Designing an antibody Fv against uroporphyrin-III C-methyltransferase

The binder covers a surface made of one helix, the loop that follows it, neighbouring acidic loops and the N-terminal segment. This patch belongs to uroporphyrin-III C-methyltransferase from Alphaproteobacteria. All structures and binding outcomes here are computed, not measured.

Target sequence: MAKQFDIDIARVHDEASDTDRTRLLVDRIWPRGIPKADLGHDDWIKDIAPTTELRKWFDHDPDKWREFRNRYLQELADNTDAVDRCLAWCRAGPVTLLFAAKDRDHNQAVVLRDYLKQRLKGSKS

Starting design: VH: QVQLVQSGAEVKKPGSSVKVSCKASGYNFNAYLMHWVRQAPGQGLEWMGWIILGFGKTQYNEKFKGRVTITADKSTSTAYMELSSLRSEDTAVYYCARLAQDSSYWGQGTTVTVSS VL: DIQMTQSPSSLSASVGDRVTITCKASQNINNYLAWYQQKPGKAPKSLISSTSIRESGVPSRFSGSGSGTDFTLTISSLQPEDFATYFCQQNLRPPITFGQGTKVEIK

In silico complex, binder last:
């Protein structure tokens, strides 16, 4: 059986039922309506989030999804420090990427999960 | 090749501190955790803590009650473990280890002997 | 904390024997289980990760199986170089914990 890294995503408002997973907040801005003590996150990696310019351009518009994905993948390719931090957590154990966006299918966590899985797929010591 | 090279053996008196170094090479130091694990003579392996090397975030085994401090210097790709208030029970071989879900590498070990 | 219990603590076997070592976790650890081999005076050597994935260079006579709480390391035909102590380790969450070890000795 090939090695597999367990990475999923969840909205910050979803019930946090699994204490065995590392929870990484991947929004640039702290989610409204959630006290920091209540999120149960292990790390807030705000620098992994899309740049403010890209986020504002996208504005949660599904018609822009394909271009958003391409531009965010380019940002990730240039963002060594934040990506390394995410990879380190993924190598330690199972990870949930937390996001605030209401659209569960068109957000940065979807793209980031796929990117991290790809980066880990070719990793051998 | 991944290599973890540790500092040499130490003989310490009770109540003192020891700081062991672990120099990593052959991989992206910042994208992995470094663990510290010890093994007393004739005993099993005991996890002391970890550090995320590029970020410096740590987690410790509470058994050590704040006696252990793990640090890293990413410019030299070196992790450190300092154990304070040494007791004779701390006599052990101390290992750094890159313990990931997909692979593990161990340093050669550093023998620390605590005796009066 | 997740306790890891190995069985047996030691065993004697002959070259060519099939050896089975078990490891039981006190809680479900899914497949977050590794096996190590350690010879006297040496650092542990990684054998198996993710329950069943052999590390590079590890002979095919070593295999791992199990899930959840019950795990097994099997050596299908013991060789002279396999006499060592074997440890399991969970890496689901801190504190990272190890089994107490199983010493495999020549009969």
């Amino acid at each position: 059986m090939a090695k597999q890294f367990d990475i999923d995503i969840a909205r910050v408002h979803d019930e946090a039922s699994d204490t065995d997973r590392t929870r990484l907040l991947v929004d640039r801005i702290w989610p409204r309506g959630i006290p920091k003590a209540d999120l149960g996150h292990d790390d807030w990696i705000k620098d992994i989030a899309p740049t403010t310019e890209l986020r504002k351009w996208f504005d949660h518009d599904p018609d822009k999804w394909r271009e958003f994905r391409n531009r965010y993948l380019q940002e990730l390719a240039d963002n060594t420090d934040a990506v390394d931090r995410c990879l380190a957590w993924c190598r330690a154990g199972p990870v949930t990427l937390l996001f605030a966006a209401k659209d569960r299918d068109h957000n940065q966590a979807v793209v980031l999960r796929d990117y991290l899985k790809q980066r880990l797929k070719g990793s051998k010591s | 090749q991944v290599q973890l090279v540790q500092s040499g053996a130490e003989v310490k008196k009770p109540g003192s501190s020891v700081k062991v170094s672990c120099k990593a090479s052959g991989y992206n130091f910042n994208a992995y955790l470094m663990h510290w694990v010890r093994q007393a003579p004739g005993q099993g392996l005991e996890w002391m803590g970890w550090i995320i090397l590029g970020f410096g975030k740590t987690q410790y085994n509470e058994k050590f009650k704040g006696r252990v401090t793990i640090t890293a210097d990413k410019s030299t790709s070196t992790a450190y473990m300092e154990l304070s208030s040494l007791r004779s029970e701390d006599t052990a071989v101390y290992y750094c280890a890159r313990l990931a879900q997909d692979s593990s590498y161990w340093g050669q070990g550093t023998t620390v002997t605590v005796s009066s | 904390d997740i306790q890891m219990t190995q069985s047996p603590s030691s065993l004697s076997a002959s070259v060519g024997d099939r050896v089975t070592i078990t490891c039981k976790a006190s809680q479900n650890i899914n497949n977050y289980l590794a096996w190590y081999q350690q010879k006297p005076g040496k650092a542990p050597k990684s054998l198996i990760s993710s329950t069943s994935i052999r590390e590079s260079g590890v002979p095919s006579r070593f295999s791992g199986s199990g899930s959840g709480t019950d795990f097994t390391l099997t050596i299908s035909s013991l060789q002279p170089e396999d006499f060592a102590t074997y440890f399991c380790q969970q890496n689901l969450r801190p504190p990272i914990t190890f089994g107490q070890g199983t010493k495999v000795e020549i009969k």

Numbering is sequential along each chain. Binder residues are marked VH or VL, and unmarked residues belong to the target. In the starting design, the first two VH loops lie along the helix from Asp84 to Ala92, the third reaches Lys3 and Phe5, and VL meets Asp20 and Pro94. Each mutant is built on the best design so far, called the current lead.

1. Problem: Gain, loss or no change from VH Leu33→Lys + VH Asp102→Lys? Solution: A large predicted loss. VH Leu33 rests on Ala88 and Ala92, and VH Asp102 lies against Lys3 and Phe5. The mutant has no reliable placement. One lysine plausibly buries a charge on a nonpolar patch while the other repels Lys3, but their effects cannot be separated.

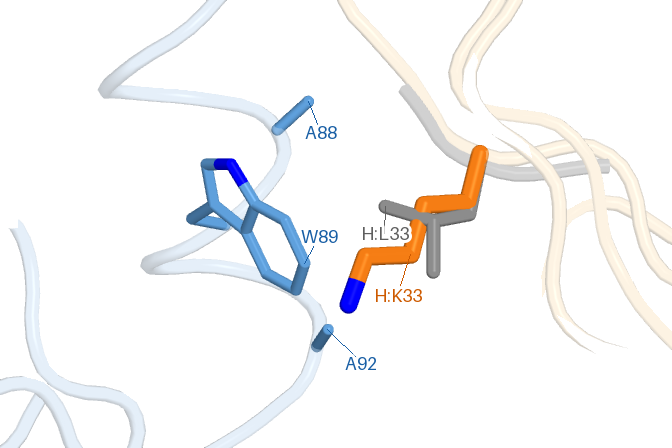
VH Leu33→Lys is overlaid on the earlier pose, with the old side chain gray, the new one orange, and target Ala88, Trp89 and Ala92 blue. Each close-up shows one of several predicted models, with close polar atoms joined by dashes; a bond that most other predictions lack is treated as absent in the text.

2. Problem: Is VH Ile52→Leu + VH Lys57→Ile + VH Ala100→Ser + VL Ile53→Asp neutral for binding? Solution: No, it is predicted to be very detrimental. In the current lead, VH Ile52 and VH Lys57 touch Trp89, and the lysine hydrogen-bonds to the Asp42 backbone. Their replacements sit by Asn70, Leu73 and Ala77 in a different pose, suggesting that the edits together undo the hold on the original site.

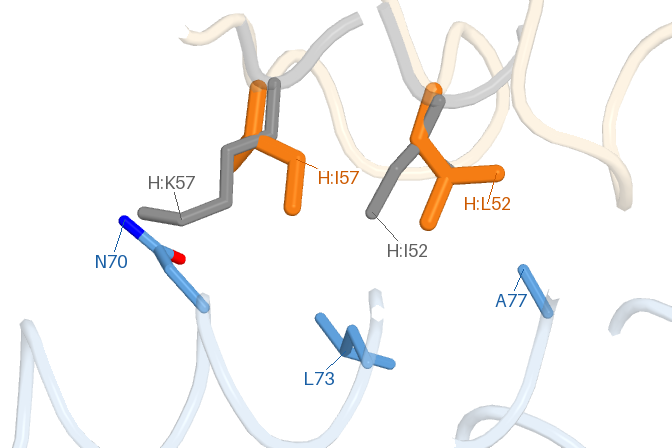
VH Lys57→Ile + VH Ile52→Leu appear near target Asn70, Leu73 and Ala77, with the old binder overlaid on the new pose.

3. Problem: Should we expect VH Asn28→Asp + VH Arg98→Tyr + VH Asp102→Ser + VL Arg93→Ile to leave binding intact, or change it? Solution: Predicted binding changes much for the worse, and no dependable pose emerges. VH Asn28 hydrogen-bonds to Asp84, which an aspartate would probably repel. Isoleucine also cannot replace the salt bridge from VL Arg93 to Asp20.

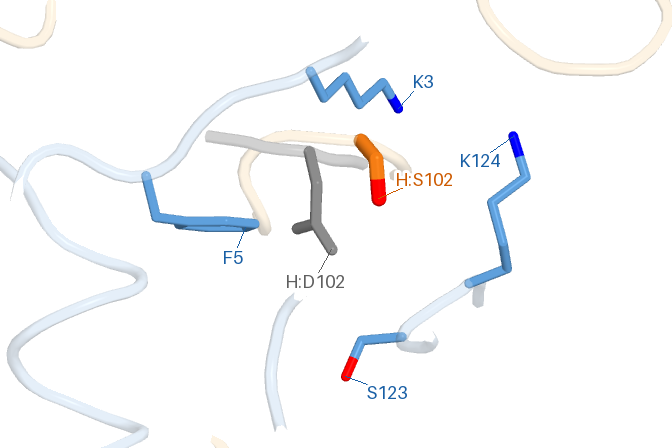
VH Asp102→Ser is overlaid on the earlier pose beside target Lys3, Phe5, Ser123 and Lys124.

4. Problem: How does VH Ala31→Ser compare with the current lead in affinity? Solution: It is predicted to match it closely. Serine keeps alanine's contacts with Asp84 and Arg91, reaches Leu87, and adds hydrogen bonds to Arg91 and the Ala88 backbone. These may only repay the cost of taking polar groups out of water. The edit is set aside.

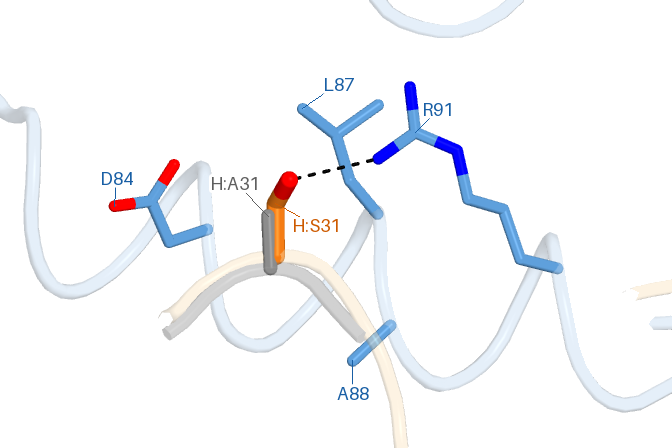
VH Ala31→Ser is shown with target Asp84, Leu87, Ala88 and Arg91.

5. Problem: Does the mutant VH Ile52→Tyr + VL Tyr32→Leu + VL Ser49→Asn + VL Glu55→Arg gain or lose affinity? Solution: It loses much of its predicted affinity and cannot be placed with any certainty. Tyrosine may be too bulky beside Trp89, and VL Tyr32 gives up the ring that lies on Pro94. The other two positions have no stable target contact beforehand.

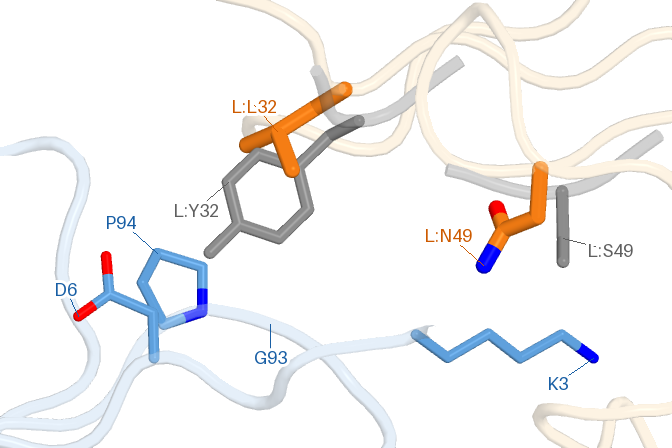
VL Tyr32→Leu + VL Ser49→Asn are overlaid on the earlier pose near target Lys3, Asp6, Gly93 and Pro94.

6. Problem: Does VH Phe55→Met + VH Arg98→Tyr improve binding? Solution: No, modelled binding becomes far worse. Methionine still touches Arg85, though without a flat aromatic face. The new tyrosine leans on Arg91, while VH Gln101 loses its backbone hydrogen bond to that residue. Either change could matter, and a new hydrogen bond from VL Tyr32 to Asp6 does not compensate.

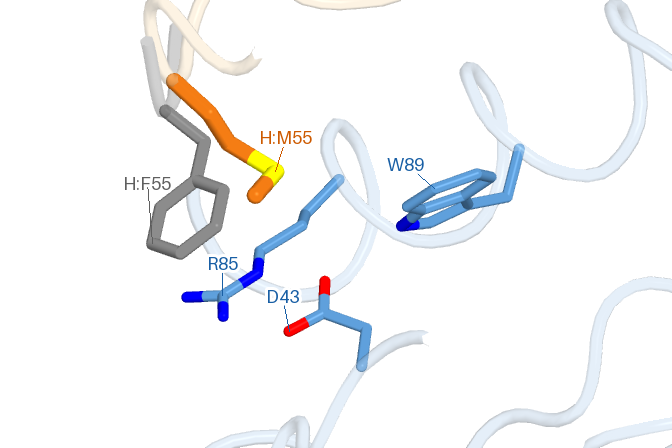
VH Phe55→Met is shown with target Asp43, Arg85 and Trp89.

7. Problem: Gain, loss or no change from VH Leu33→Tyr? Solution: A large predicted loss, with no trustworthy pose. Leucine fits against the small side chains of Ala88 and Ala92, where the helix comes close. A rigid aromatic ring probably needs more room than this spot offers.

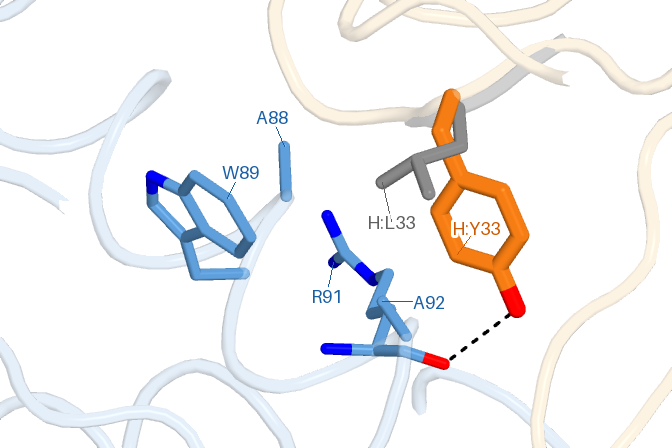
VH Leu33→Tyr is shown with target Ala88, Trp89, Arg91 and Ala92.

8. Problem: Is VH Leu33→Met neutral as far as binding goes? Solution: No, it is predicted to be beneficial. Methionine keeps Ala92 and trades Ala88 for Trp89, while VH Ile52 picks up Ala88. A flexible, uncharged chain seems able to follow this surface in a way that tyrosine or lysine may not. This mutant becomes the current lead.

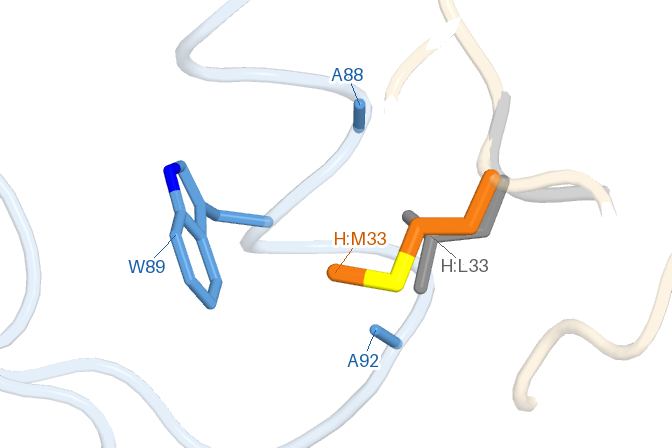
VH Leu33→Met is shown with target Ala88, Trp89 and Ala92.

9. Problem: Should we expect VH Ile52→Phe + VH Phe55→Thr to leave binding intact, or change it? Solution: The predicted change is for the worse. VH Phe52 touches Arg85 and Ala88 but misses Trp89, which isoleucine reaches. Threonine offers Arg85 less surface, and VH Lys57 leaves Asp43. Moving the aromatic ring along this loop appears to spoil the fit.

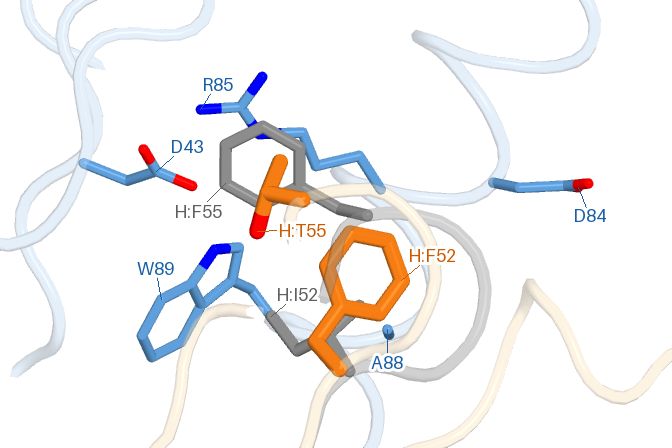
VH Ile52→Phe + VH Phe55→Thr appear with target Arg85, Ala88 and Trp89.

10. Problem: How does VH Ala31→Tyr compare with the current lead? Solution: Its predicted affinity falls short. The ring lies against Asp84 and Arg91, but VH Asn28 loses its hydrogen bond to Asp84, and the third VH loop gives up contacts with Ala92 and Lys3. The second VH loop gains contacts, so the added bulk may tilt the binder.

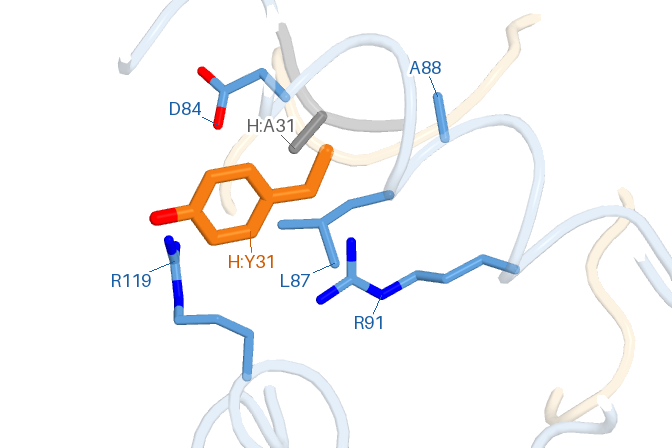
VH Ala31→Tyr is shown with target Asp84, Leu87, Arg91 and Arg119.

11. Problem: Does the mutant VH Ala31→Glu + VH Met33→Leu + VL Asn91→Leu + VL Leu92→Arg gain or lose affinity? Solution: It is predicted to lose a great deal. VH Glu31 forms salt bridges with Arg91 and Arg119, and VL Arg92 with Asp18. However, the glutamate sits close to the equally negative Asp84, and methionine's contact with Trp89 is gone. Such costs may outweigh the new ion pairs.

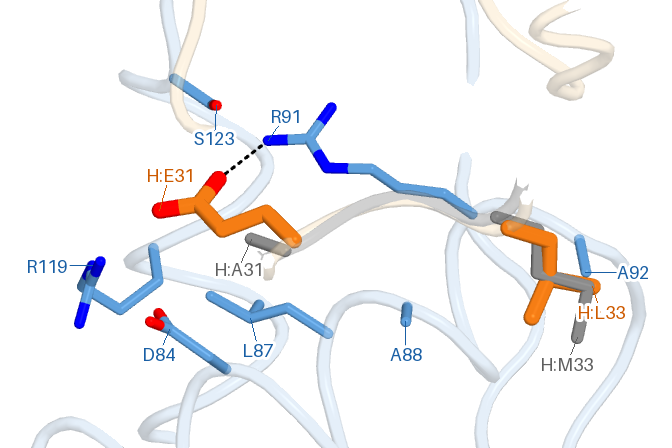
VH Ala31→Glu + VH Met33→Leu appear with target Asp84, Ala88, Arg91, Ala92 and Arg119.

12. Problem: Does VH Ala31→Gly + VH Lys57→Arg improve binding? Solution: No, predicted binding worsens. Glycine keeps the backbone hydrogen bond to Arg91 but no longer touches Asp84. Arginine bonds to the Asp42 backbone and pairs with Asp43, yet comes near positive Arg85. Lost packing, repulsion or both could be responsible.

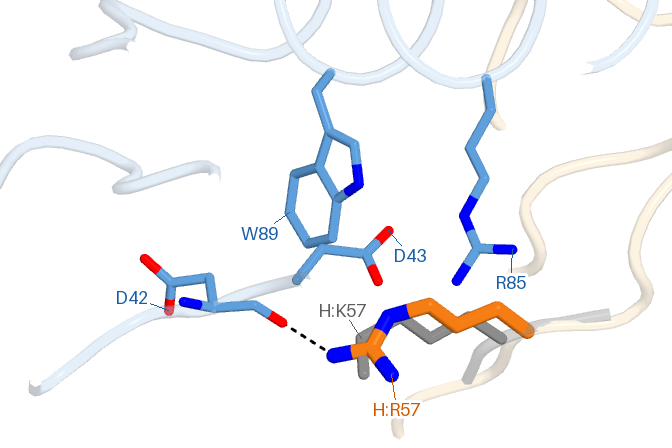
VH Lys57→Arg is shown with target Asp42, Asp43, Arg85 and Trp89.

13. Problem: Gain, loss or no change from VH Ala31→Ser + VH Ser103→Gly? Solution: A predicted gain. Serine again adds contact with Leu87 and hydrogen bonds to Ala88 and Arg91, glycine only grazes Lys3, and VL Arg93 gains a salt bridge with Asp42. Since the serine alone is neutral in mutant 4, the benefit may depend on glycine letting its loop adjust, or on VH Met33. Both edits join the current lead.

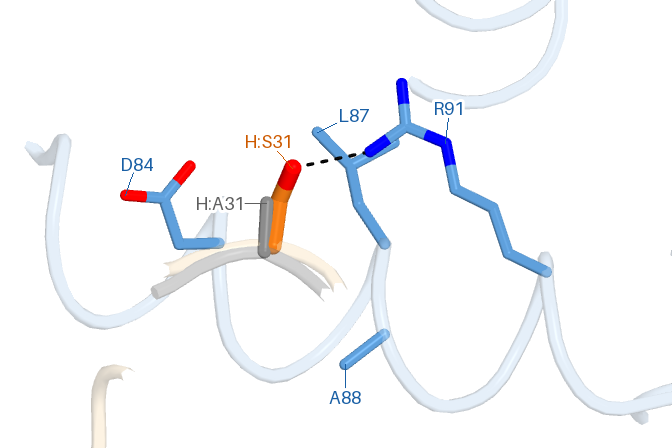
VH Ala31→Ser is drawn beside target Asp84, Leu87, Ala88 and Arg91.

14. Problem: Is VH Met33→Leu + VH Ile52→Ala + VH Ala100→Ser + VL Pro95→Arg neutral for binding? Solution: No, it is predicted to be beneficial. VH Ser100 hydrogen-bonds to the backbone of Arg91, a residue that alanine merely touches. VH Leu33 keeps only Ala92, and neither VH Ala52 nor VL Arg95 holds a lasting contact. VH Phe55 and VL Pro94 now meet Trp89, suggesting that the loops resettle around it. No single edit can be credited, and all four enter the current lead.

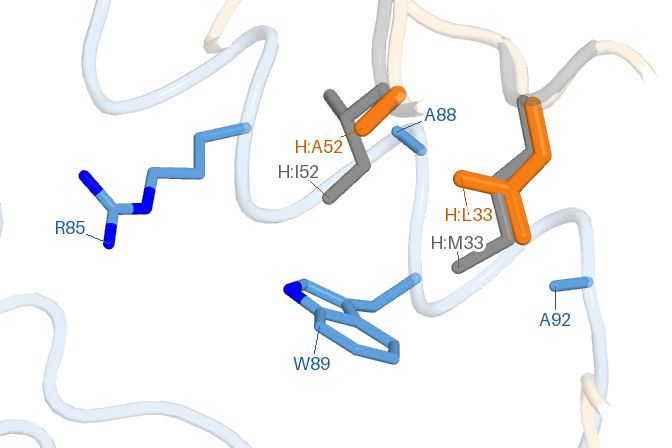
VH Met33→Leu + VH Ile52→Ala appear with target Arg85, Ala88, Trp89 and Ala92.

15. Problem: Should we expect VH Phe55→Tyr + VL Glu55→Gln + VL Leu92→Asn + VL Pro94→Tyr to leave binding intact, or change it? Solution: Computed binding changes for the worse. The tyrosines add hydrogen bonds to Asp42, Asp43 and Trp89. However, the salt bridge from VL Glu55 to Lys3 disappears, and VL Asn92 only brushes Asp20 and Pro94, where leucine sits snugly. The new bonds apparently do not cover these losses.

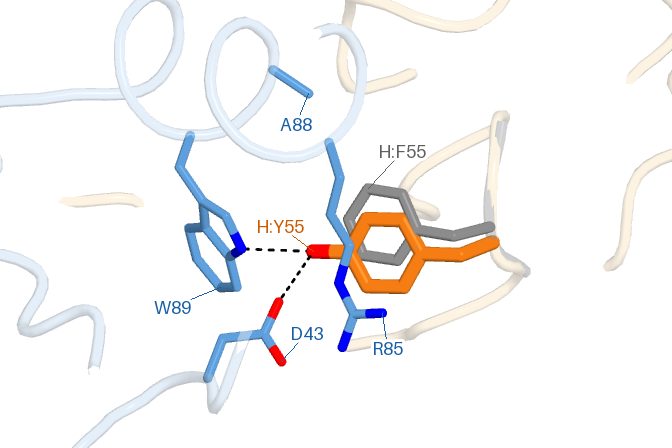
VH Phe55→Tyr is shown with target Asp43, Arg85, Ala88 and Trp89.

16. Problem: How does VH Ser31→Gly + VH Lys57→Arg compare with the current lead? Solution: Its predicted affinity is about the same. Glycine drops serine's side-chain contacts but keeps backbone bonds to Ala88 and Arg91. Arginine again lies between attractive Asp43 and repulsive Arg85. The Ala88 bond, absent in mutant 12, may help explain why the same pair is tolerated here. Neither edit is kept.

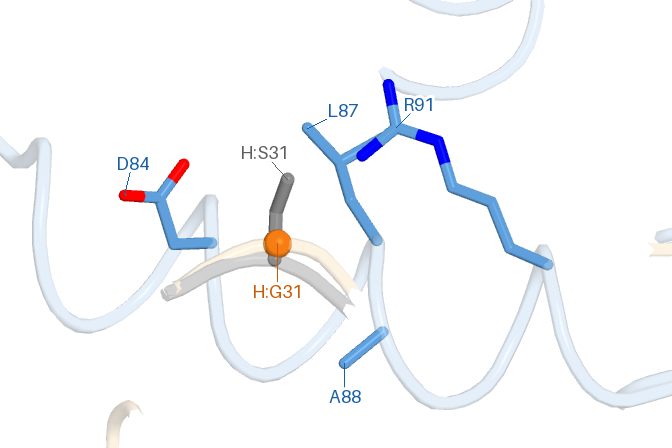
VH Ser31→Gly is shown with target Asp84, Leu87, Ala88 and Arg91.

17. Problem: Does the mutant VH Asn28→Ser + VL Ser49→Ile gain or lose affinity? Solution: Neither; predicted affinity is essentially unchanged. The hydrogen bonds from VH Asn28 to Asp84 and from VL Ser49 to Lys3 both vanish, perhaps because water serves about as well there. The current lead stays.

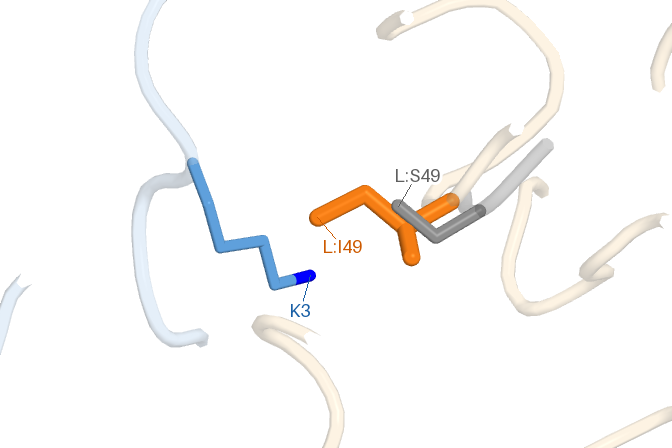
VL Ser49→Ile is shown with target Lys3.

The best design overall is mutant 14, which has a confidently modelled interface and is predicted to bind far better than the start. Its net edits are VH Ala31→Ser + VH Ile52→Ala + VH Ala100→Ser + VH Ser103→Gly + VL Pro95→Arg.

Final design: VH: QVQLVQSGAEVKKPGSSVKVSCKASGYNFNSYLMHWVRQAPGQGLEWMGWIALGFGKTQYNEKFKGRVTITADKSTSTAYMELSSLRSEDTAVYYCARLSQDGSYWGQGTTVTVSS VL: DIQMTQSPSSLSASVGDRVTITCKASQNINNYLAWYQQKPGKAPKSLISSTSIRESGVPSRFSGSGSGTDFTLTISSLQPEDFATYFCQQNLRPRITFGQGTKVEIK

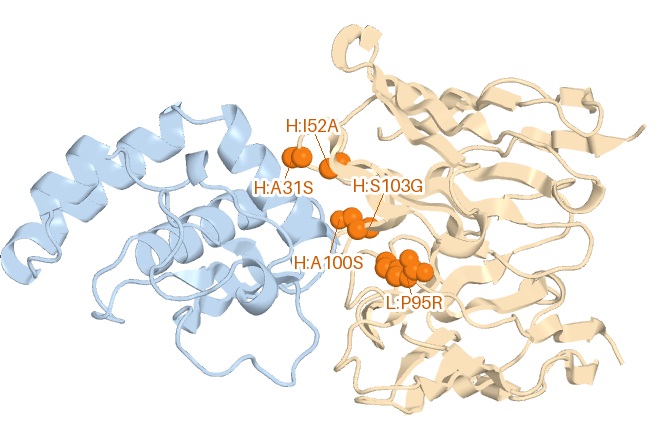
The final complex shows the target in pale blue and the binder in pale orange, with side chains that differ from the start as orange spheres.

The predictions favor a binder that surrounds Arg91 with polar partners and covers Trp89 and Ala92 with nonpolar ones. Arg91 makes hydrogen bonds with VH Ser31, VH Ser100 and the VH Gln101 backbone, and a salt bridge with VH Asp102. VH position 31 does best with a small residue, and VH position 33 with leucine or methionine. VH Trp50, VH Phe55, VH Lys57 and VL Pro94 enclose Trp89, and in that setting VH position 52 can be as small as alanine.

Around this core, the favored designs keep VL Arg93 facing Asp20 and Asp42, VL Glu55 facing Lys3, and VL Tyr32 and VL Leu92 against the target's Pro94, although these positions are varied only in combination. The predictions argue against tyrosine at VH positions 31 and 33. Less directly, they also disfavor charges at those positions, aromatic rings at VH positions 52 and 98, and replacing VH Phe55. Added hydrogen bonds and salt bridges are no guarantee of better predicted binding, particularly when they cost packing or bring like charges together.